Interviewer: How does an antibody grip a surface where acidic side chains lie among exposed hydrophobic groups and glycine-rich loops? That is the problem posed by this site on a cysteine-rich CPCC domain-containing protein from Holdemanella.

The target sequence, possibly one domain of the protein, is: MCPVCGKYRFTGCGSFDICKFCGWEDDDLMEDNPDYSGGANDLSLNDFRKEYQKKIQENPNYKWIIEVDKKRK

The starting antibody Fv is: VH: EVKLVESGGGLVQPGGSRKLSCAASGFTSDLDHEAWVRQAPGKGPEWVAFINYNGKRKYYADTVTGRFTISRENAKNTLYLEMSSLRSEDTAMYYCARIPAEPGLGMLAGYWGQGTSVTVSS VL: DVVMTQTPLSLPVSLGDQASISCRSSQSLLDPQGNTNLHWYLQKPGQSPKLLIYKVSNRDSGVPDRFSGSGSGTDFTLKISRVEAEDLGVYFCSQRTGASYTFGGGTKLEIK

Backbone model:
Amino acid sequence: MCPVCGKYRFTGCGSFDICKFCGWEDDDLMEDNPDYSGGANDLSLNDFRKEYQKKIQENPNYKWIIEVDKKRK
Amino acid sequence: EVKLVESGGGLVQPGGSRKLSCAASGFTSDLDHEAWVRQAPGKGPEWVAFINYNGKRKYYADTVTGRFTISRENAKNTLYLEMSSLRSEDTAMYYCARIPAEPGLGMLAGYWGQGTSVTVSS
Amino acid sequence: DVVMTQTPLSLPVSLGDQASISCRSSQSLLDPQGNTNLHWYLQKPGQSPKLLIYKVSNRDSGVPDRFSGSGSGTDFTLKISRVEAEDLGVYFCSQRTGASYTFGGGTKLEIK
């Protein structure tokens, strides 16, 4: 399960797939080191969790894939 | 200074096997993902295999799946590529690449070795 | 799979010219965090590819400021403002998606 939102099932830890809900990339180095900001994502796991919570407070139905598709149009 | 040195290439017959090594120095051995990338003469590079920092996750290009195995020994700072059932289209320069876990790089393949040549010919 | 297409395949220049190399991806490279993992490498004869530009526009350490990268989405450009002899070689764009890396076929920068 996605360690940020818990709504998306990865094929396993370190799949390097992107969560369709919150946009976290499943980089197991960063998940094993949750305060470290190096790896596939810009923010550490813990900082990404904080930013996701802010987005959910502003919009409880937030999904990054929907927001990215709007911007592409 | 960081350095990557590949070895183990050479001439091999079709259907044969080879094991490539990549020795790393000047890195700490524990937080970087690693990859093998090959380049056929006159062509662009082709990613071959990826291994995560602790060796538990491995991914391969479709062109080599089932024939090649990537592995690492972090205690020895060494990356390997075991190649079997070799074909003429596997003829290439083989590079190891290091993917540093530095902030802001987004898994950039930032360090490449000098390459080791594998020629598959009858 | 993300396909990277470079144009031109060969770019003959005189020393001191501007040069412009195009790279196009088969899908947008914009990720959920606003990053674009599009990179440029230079391969000089007899050498391995060396990183030149990372994440569209960031020069690697020691890369002269005559090199600049730009672009977004699917269309990217590497520019050299004044070509020098040491700039000759083959330029590759690349992208990362997940644990998969794909490369353009290359653009050979050469003397007219």

Designer: The structures and binding effects here all come from computation, with nothing measured. H: and L: mark the antibody's heavy and light chains, numbered sequentially, and unprefixed residues belong to the target. Each design is compared with the template, the best design so far.

Interviewer: What happens with H:Leu31Ile in CDR-H1 and L:Arg96Leu in CDR-L3?

Designer: The pair is computed to be strongly unfavorable. In the template, H:Leu31 rests against Leu29 and L:Arg96 forms a salt bridge with Glu25. Leucine cannot replace that charge, but the variant has no reliable binding pose, and neither mutation can be singled out.

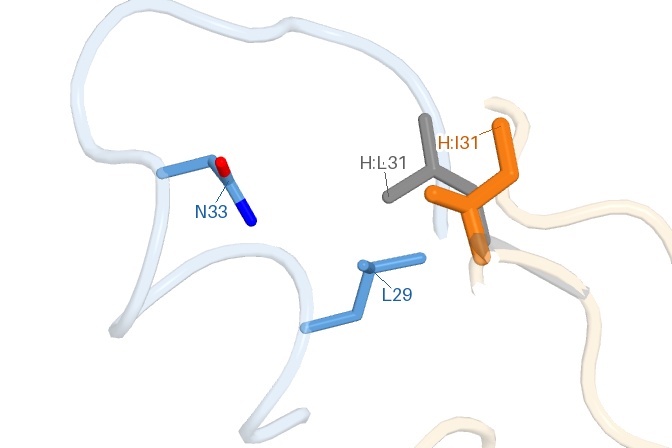
H:Leu31Ile near Leu29 and Asn33, with the variant laid onto the template's pose, the old side chain gray, the new one orange and target residues blue. Only one of the repeated predictions is pictured each time, with dashes for its possible hydrogen bonds; only those that persist from model to model count as bonds in the text.

Interviewer: And H:Asn52His with H:Tyr59Ile, both in CDR-H2?

Designer: These are computed to be unfavorable, and the antibody sits differently. H:Asn52 hydrogen-bonds to Asp28, whereas the histidine lies against Phe16, Glu25 and Ala40, bonding to Glu25 and the Ala40 backbone. H:Ile59 still touches Phe16, but loses the tyrosine's Ser15 contact and its hydrogen bond to the Gly14 backbone. New contacts need not mean a better design.

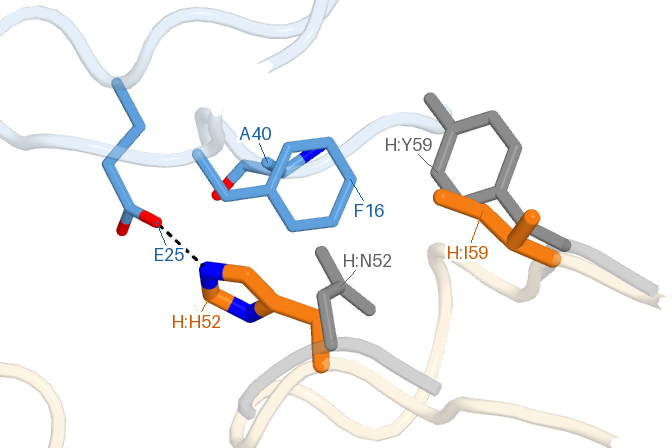
H:Asn52His and H:Tyr59Ile with Phe16, Glu25 and Ala40, the old binder laid onto the new pose.

Interviewer: What about H:Leu31Thr plus L:Ser28Ala in CDR-L1?

Designer: The result is computed to be about neutral, so the template stays. Threonine meets Leu29 as leucine does, while the alanine gives up serine's contact with Arg72. That contact looks dispensable, unless the two changes offset each other.

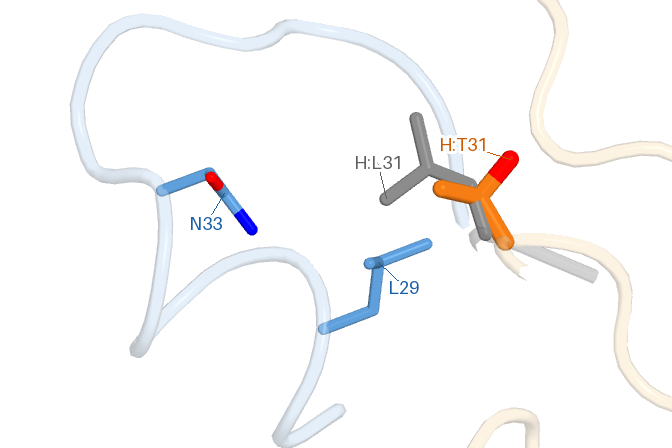
H:Leu31Thr beside Leu29 and Asn33.

Interviewer: How does H:His33Gln, in CDR-H1, fare?

Designer: It is computed to be favorable and becomes the template. Glutamine keeps histidine's contact with Leu29 but drops its hydrogen bond to Asp27. Nearby, H:Arg57 gains a salt bridge with Asp28 and contact with Cys13, and H:Tyr53 settles against Asp32. The H:Asn52 bond to Asp28 goes, as do the contacts of H:Tyr59 with Ser15 and H:Pro103 with Gly38. I infer that the benefit comes through the neighbors, with Asp28 acquiring a charged partner.

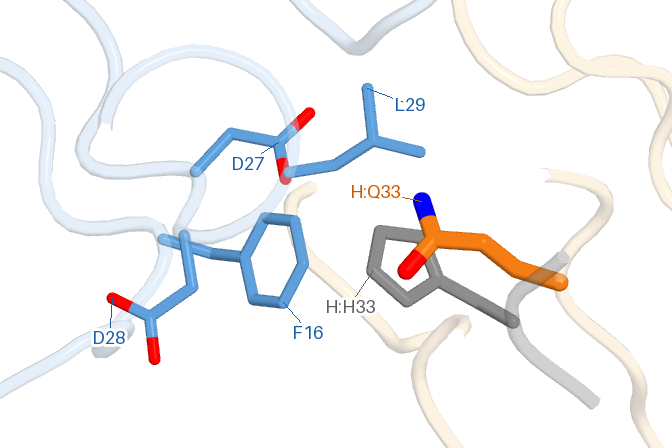
H:His33Gln with Phe16, Asp27, Asp28 and Leu29.

Interviewer: Then H:Gln33Arg at the same position?

Designer: Arginine is computed to be strongly unfavorable. It keeps the Leu29 contact and forms a salt bridge with Asp27, and H:Asn52 bonds to Asp28 again. However, H:Tyr53 loses both its hydrogen bond and its packing with Asp32, and H:Arg57 leaves Cys13. The longer side chain may unsettle CDR-H2 at a cost the new charge pair cannot repay.

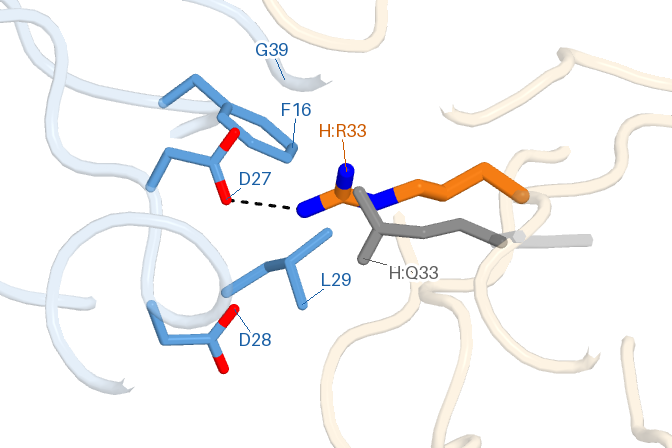
H:Gln33Arg among Phe16, Asp27, Asp28, Leu29 and Gly39.

Interviewer: What does L:Arg96Tyr do?

Designer: This mutation is computed to be highly unfavorable. Tyrosine lies against Glu25 and hydrogen-bonds to it, but the salt bridge is gone. The H:Asn52 bond to Asp28 returns, while packing is lost between H:Tyr53 and Asp32 and between H:Ala101 and Tyr36. A neutral donor seems a poor substitute for a positive charge here.

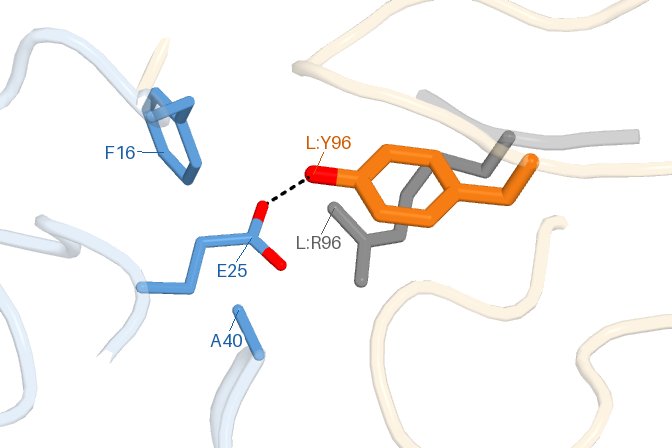
L:Arg96Tyr with Phe16, Glu25 and Ala40.

Interviewer: And H:Gln33Val?

Designer: Valine, too, is computed to be strongly unfavorable. It no longer holds Leu29 or any other target residue. H:Asn52 and H:Tyr53 regain contact with Asp28, and H:Pro103 with Gly38, but the packing of H:Tyr53 on Asp32 and H:Ala101 on Tyr36 is lost. Taken with histidine and arginine, this suggests the position suits a flexible, neutral side chain of middling reach.

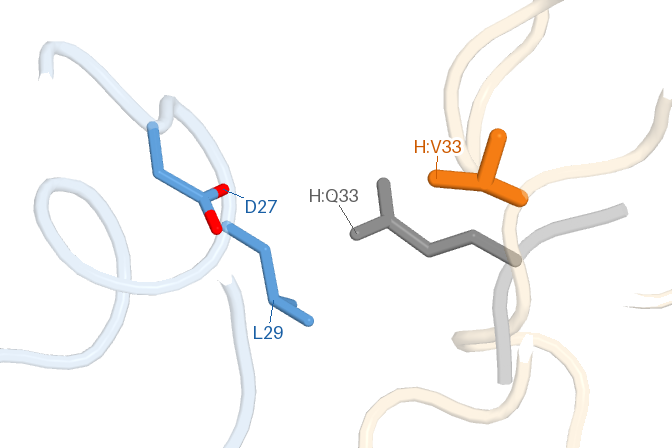
H:Gln33Val near Asp27 and Leu29.

Interviewer: Suppose H:Arg57His in CDR-H2 is combined with L:Pro32Asp in CDR-L1?

Designer: That combination is computed to be very unfavorable. Histidine still touches Cys13 and Asp28, but the Asp28 salt bridge becomes a hydrogen bond, and the Gly14 contact and the bond to the Cys13 backbone disappear. L:Pro32 nestles against Ile18, Gly23 and Trp64. Aspartate adds a backbone hydrogen bond to Trp64, yet loses Gly23 and brings charge to a hydrophobic patch. L:Leu30 also leaves Val68. Either mutation could be responsible.

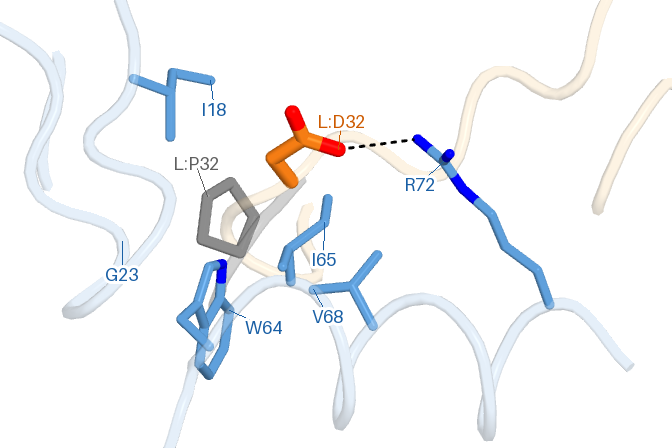
L:Pro32Asp with Ile18, Gly23, Trp64, Ile65, Val68 and Arg72.

Interviewer: What of H:Gly106Leu, in CDR-H3?

Designer: It is computed to be severely unfavorable. The glycine only grazes Gly39 and Ala40, yet with leucine no dependable pose emerges. There may be no room for a side chain, or the loop may need a backbone shape that glycine adopts most easily.

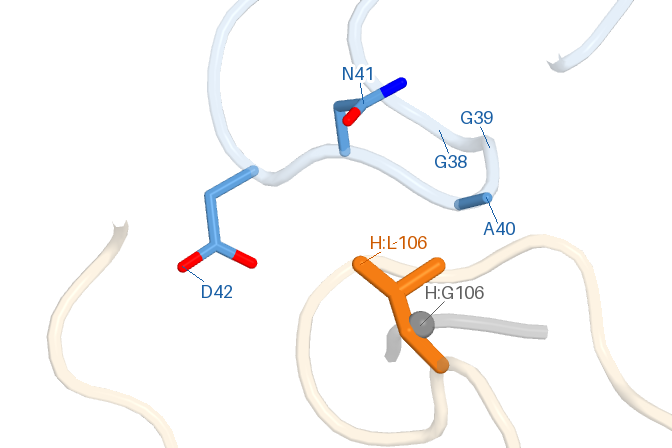
H:Gly106Leu beside the target loop from Gly38 to Asp42.

Interviewer: And H:Glu102Arg with H:Ala109Leu, also in CDR-H3?

Designer: Together they are computed to be favorable, and both enter the template. The contacts do not explain why: position 102 just brushes Ser37 and Gly38 before and after, and position 109 never holds the target steadily. Replacing a negative charge with a positive one may suit this acidic site, or leucine may support the loop, but the credit cannot be divided.

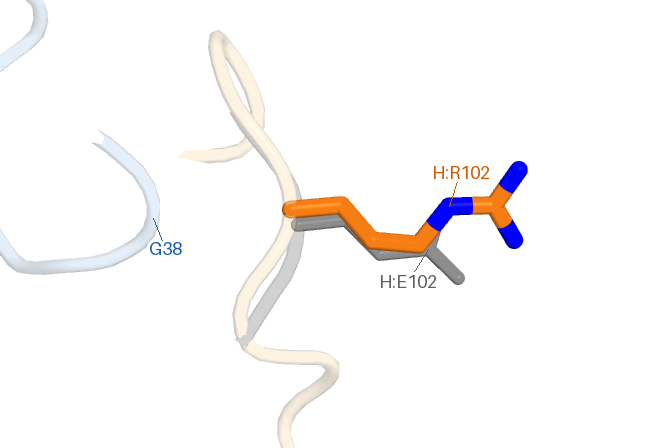
H:Glu102Arg near Gly38.

Interviewer: How do H:Tyr53Trp and H:Tyr59Trp fare together in CDR-H2?

Designer: The larger rings are computed to be unfavorable. H:Trp53 still lies against Leu29 and Asp32, and H:Trp59 against Phe16, but the tyrosines' hydrogen bonds to Asp32 and the Gly14 backbone vanish. H:Arg57 also packs less against Asp28. The hydroxyl groups probably matter, though the two positions are not separated.

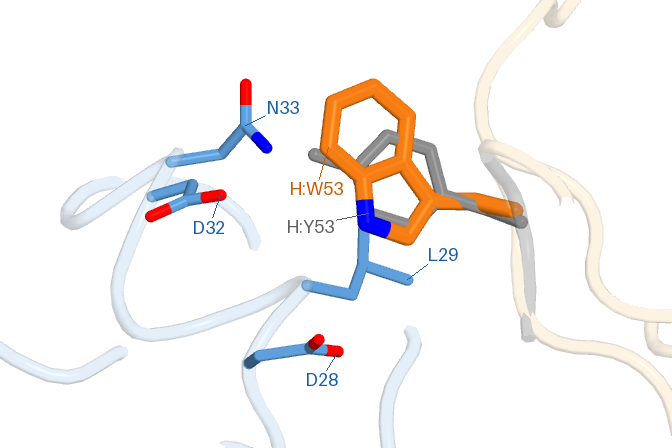
H:Tyr53Trp with Asp28, Leu29, Asp32 and Asn33.

Interviewer: What about H:Gly106Glu with L:Leu30Val in CDR-L1?

Designer: This design is computed to be strongly unfavorable and has no trustworthy pose. In the template, the glycine skims Gly39 and Ala40, and the leucine skims Val68 and Arg72. The result fits position 106 needing glycine, as the leucine there suggests, although L:Leu30Val may contribute.

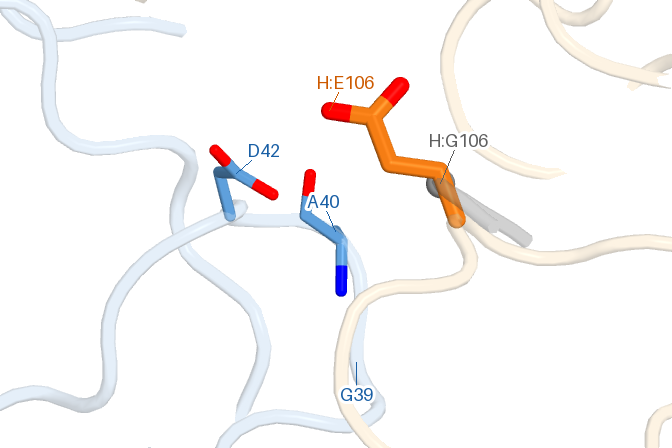
H:Gly106Glu near Gly39, Ala40 and Asp42.

Interviewer: And H:Gly104Thr in CDR-H3 with L:Ala99Met in CDR-L3?

Designer: They are computed to be unfavorable. Threonine keeps the glycine's faint contact with Asp42 but not with Ser37, and methionine meets Phe16 just as alanine does. The added bulk finds no new partner, but such small contact changes leave the cause unclear.

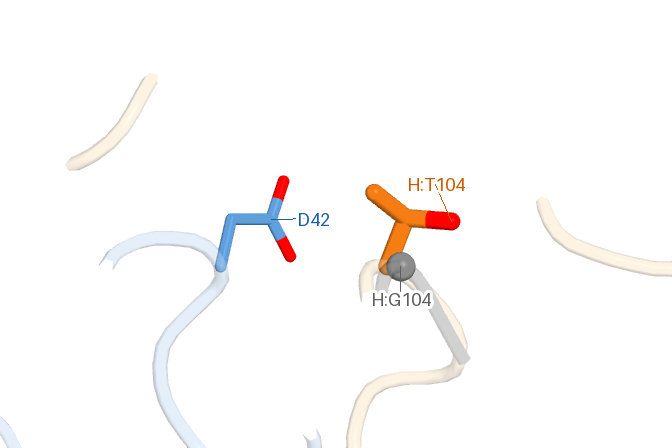
H:Gly104Thr next to Asp42.

Interviewer: What follows from H:Ser29Asp in CDR-H1 and L:Lys55Glu in CDR-L2?

Designer: The effect is computed to be very unfavorable, with no reliable placement of the antibody. H:Ser29 lightly touches Tyr36, while L:Lys55 forms a salt bridge with Asp42. Reversing the lysine's charge is the natural suspect, but both mutations add acid opposite an acidic surface.

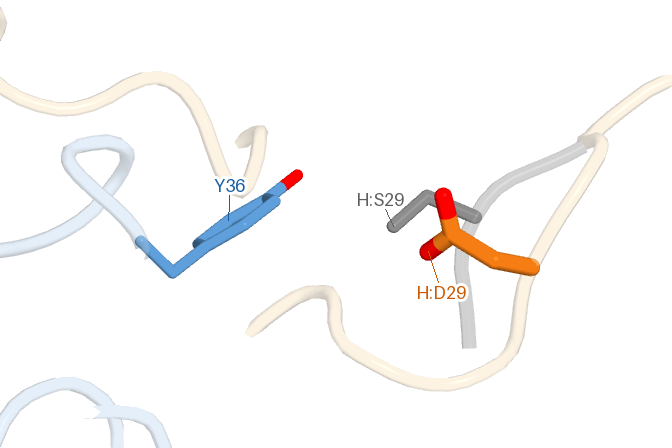
H:Ser29Asp near Tyr36, with the variant laid onto the template's pose.

Interviewer: And H:Phe50Arg in CDR-H2 with L:Arg96Thr?

Designer: This pairing is computed to be highly unfavorable, again without a dependable pose. It removes both the ring that meets Phe16 and the side chain that pairs with Glu25. Supplying an arginine elsewhere does not appear to compensate.

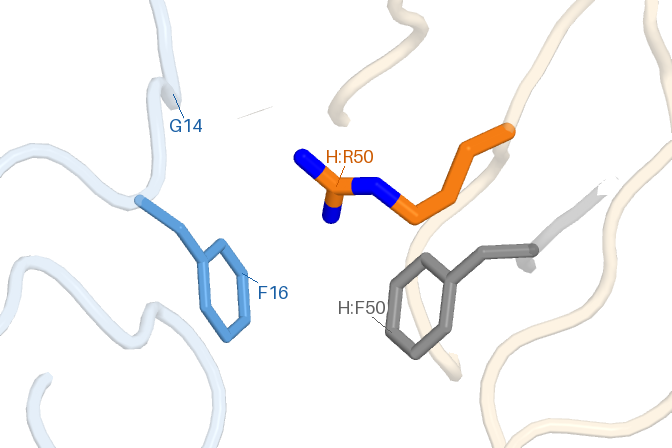
H:Phe50Arg with Gly14 and Phe16.

Interviewer: What does H:Phe50Val do alone?

Designer: By itself it is computed to be strongly unfavorable. Valine loses the Phe16 contact, H:Tyr53 stops packing against Asp32, and H:Arg57 leaves Gly14. Being hydrophobic seems insufficient, and the position probably needs the reach and flat face of a ring.

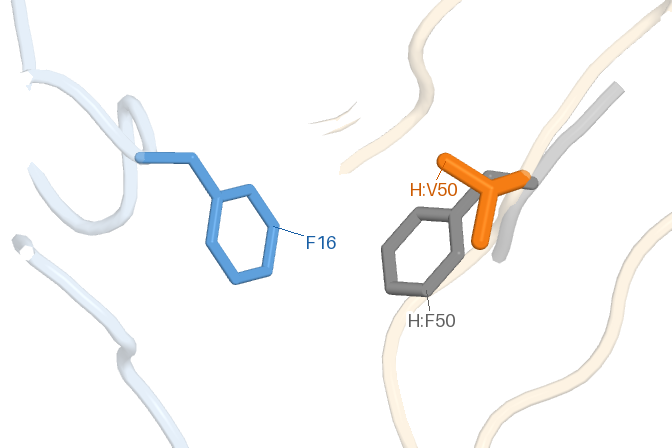
H:Phe50Val opposite Phe16.

Interviewer: And L:Arg96Phe?

Designer: Phenylalanine is computed to be severely unfavorable. It lies against Phe16 instead of pairing with Glu25, while H:Tyr59 gains packing on Gly14 and H:Arg57 loses it. Every replacement tried here removes the positive charge and fares badly, and tyrosine and phenylalanine do so alone, which points to the salt bridge.

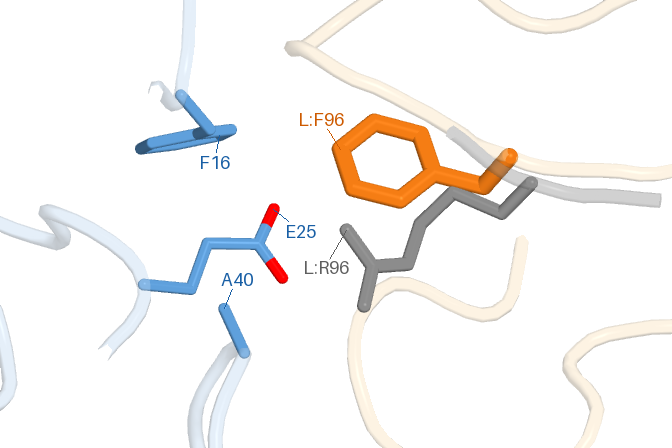
L:Arg96Phe with Phe16, Glu25 and Ala40.

Interviewer: Which design is best overall?

Designer: The one carrying H:His33Gln, H:Glu102Arg and H:Ala109Leu. It is computed to be far more favorable than the start, with moderate confidence in the predicted interface.

Its sequence is: VH: EVKLVESGGGLVQPGGSRKLSCAASGFTSDLDQEAWVRQAPGKGPEWVAFINYNGKRKYYADTVTGRFTISRENAKNTLYLEMSSLRSEDTAMYYCARIPARPGLGMLLGYWGQGTSVTVSS VL: DVVMTQTPLSLPVSLGDQASISCRSSQSLLDPQGNTNLHWYLQKPGQSPKLLIYKVSNRDSGVPDRFSGSGSGTDFTLKISRVEAEDLGVYFCSQRTGASYTFGGGTKLEIK

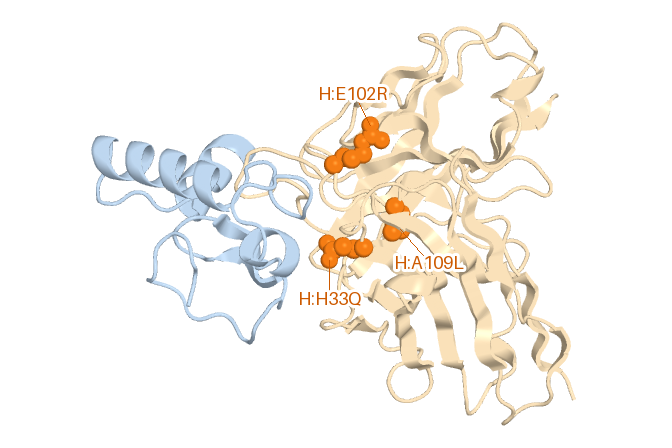
The whole final complex, with the target pale blue, the binder pale orange and side chains that differ from the start as orange spheres.

Interviewer: So what does this target want from a binder?

Designer: The predictions favor positive charges placed against its acids: L:Arg96 at Glu25 most clearly and, on evidence from paired mutations, L:Lys55 at Asp42 and H:Arg57 at Asp28. They favor an aromatic H:Phe50 against Phe16, a neutral H:Gln33 reaching Leu29, and glycine at H:106.

Paired mutations also support tyrosines at H:53 and H:59, bonding to Asp32 and the Gly14 backbone, and a nonpolar L:Pro32 against Ile18 and Trp64. H:Arg102 and H:Leu109 are favored together. H:Met107 against Phe16 and Ala40, and the polar L:Gln33 and L:Asn35 around Asn41 and Asp42, also carry the modelled interface, though no mutation probes them.

The predictions argue against adding acidic side chains, enlarging the CDR-H3 glycines, trading salt bridges for neutral contacts, or placing arginine at H:33 just because an aspartate is within reach.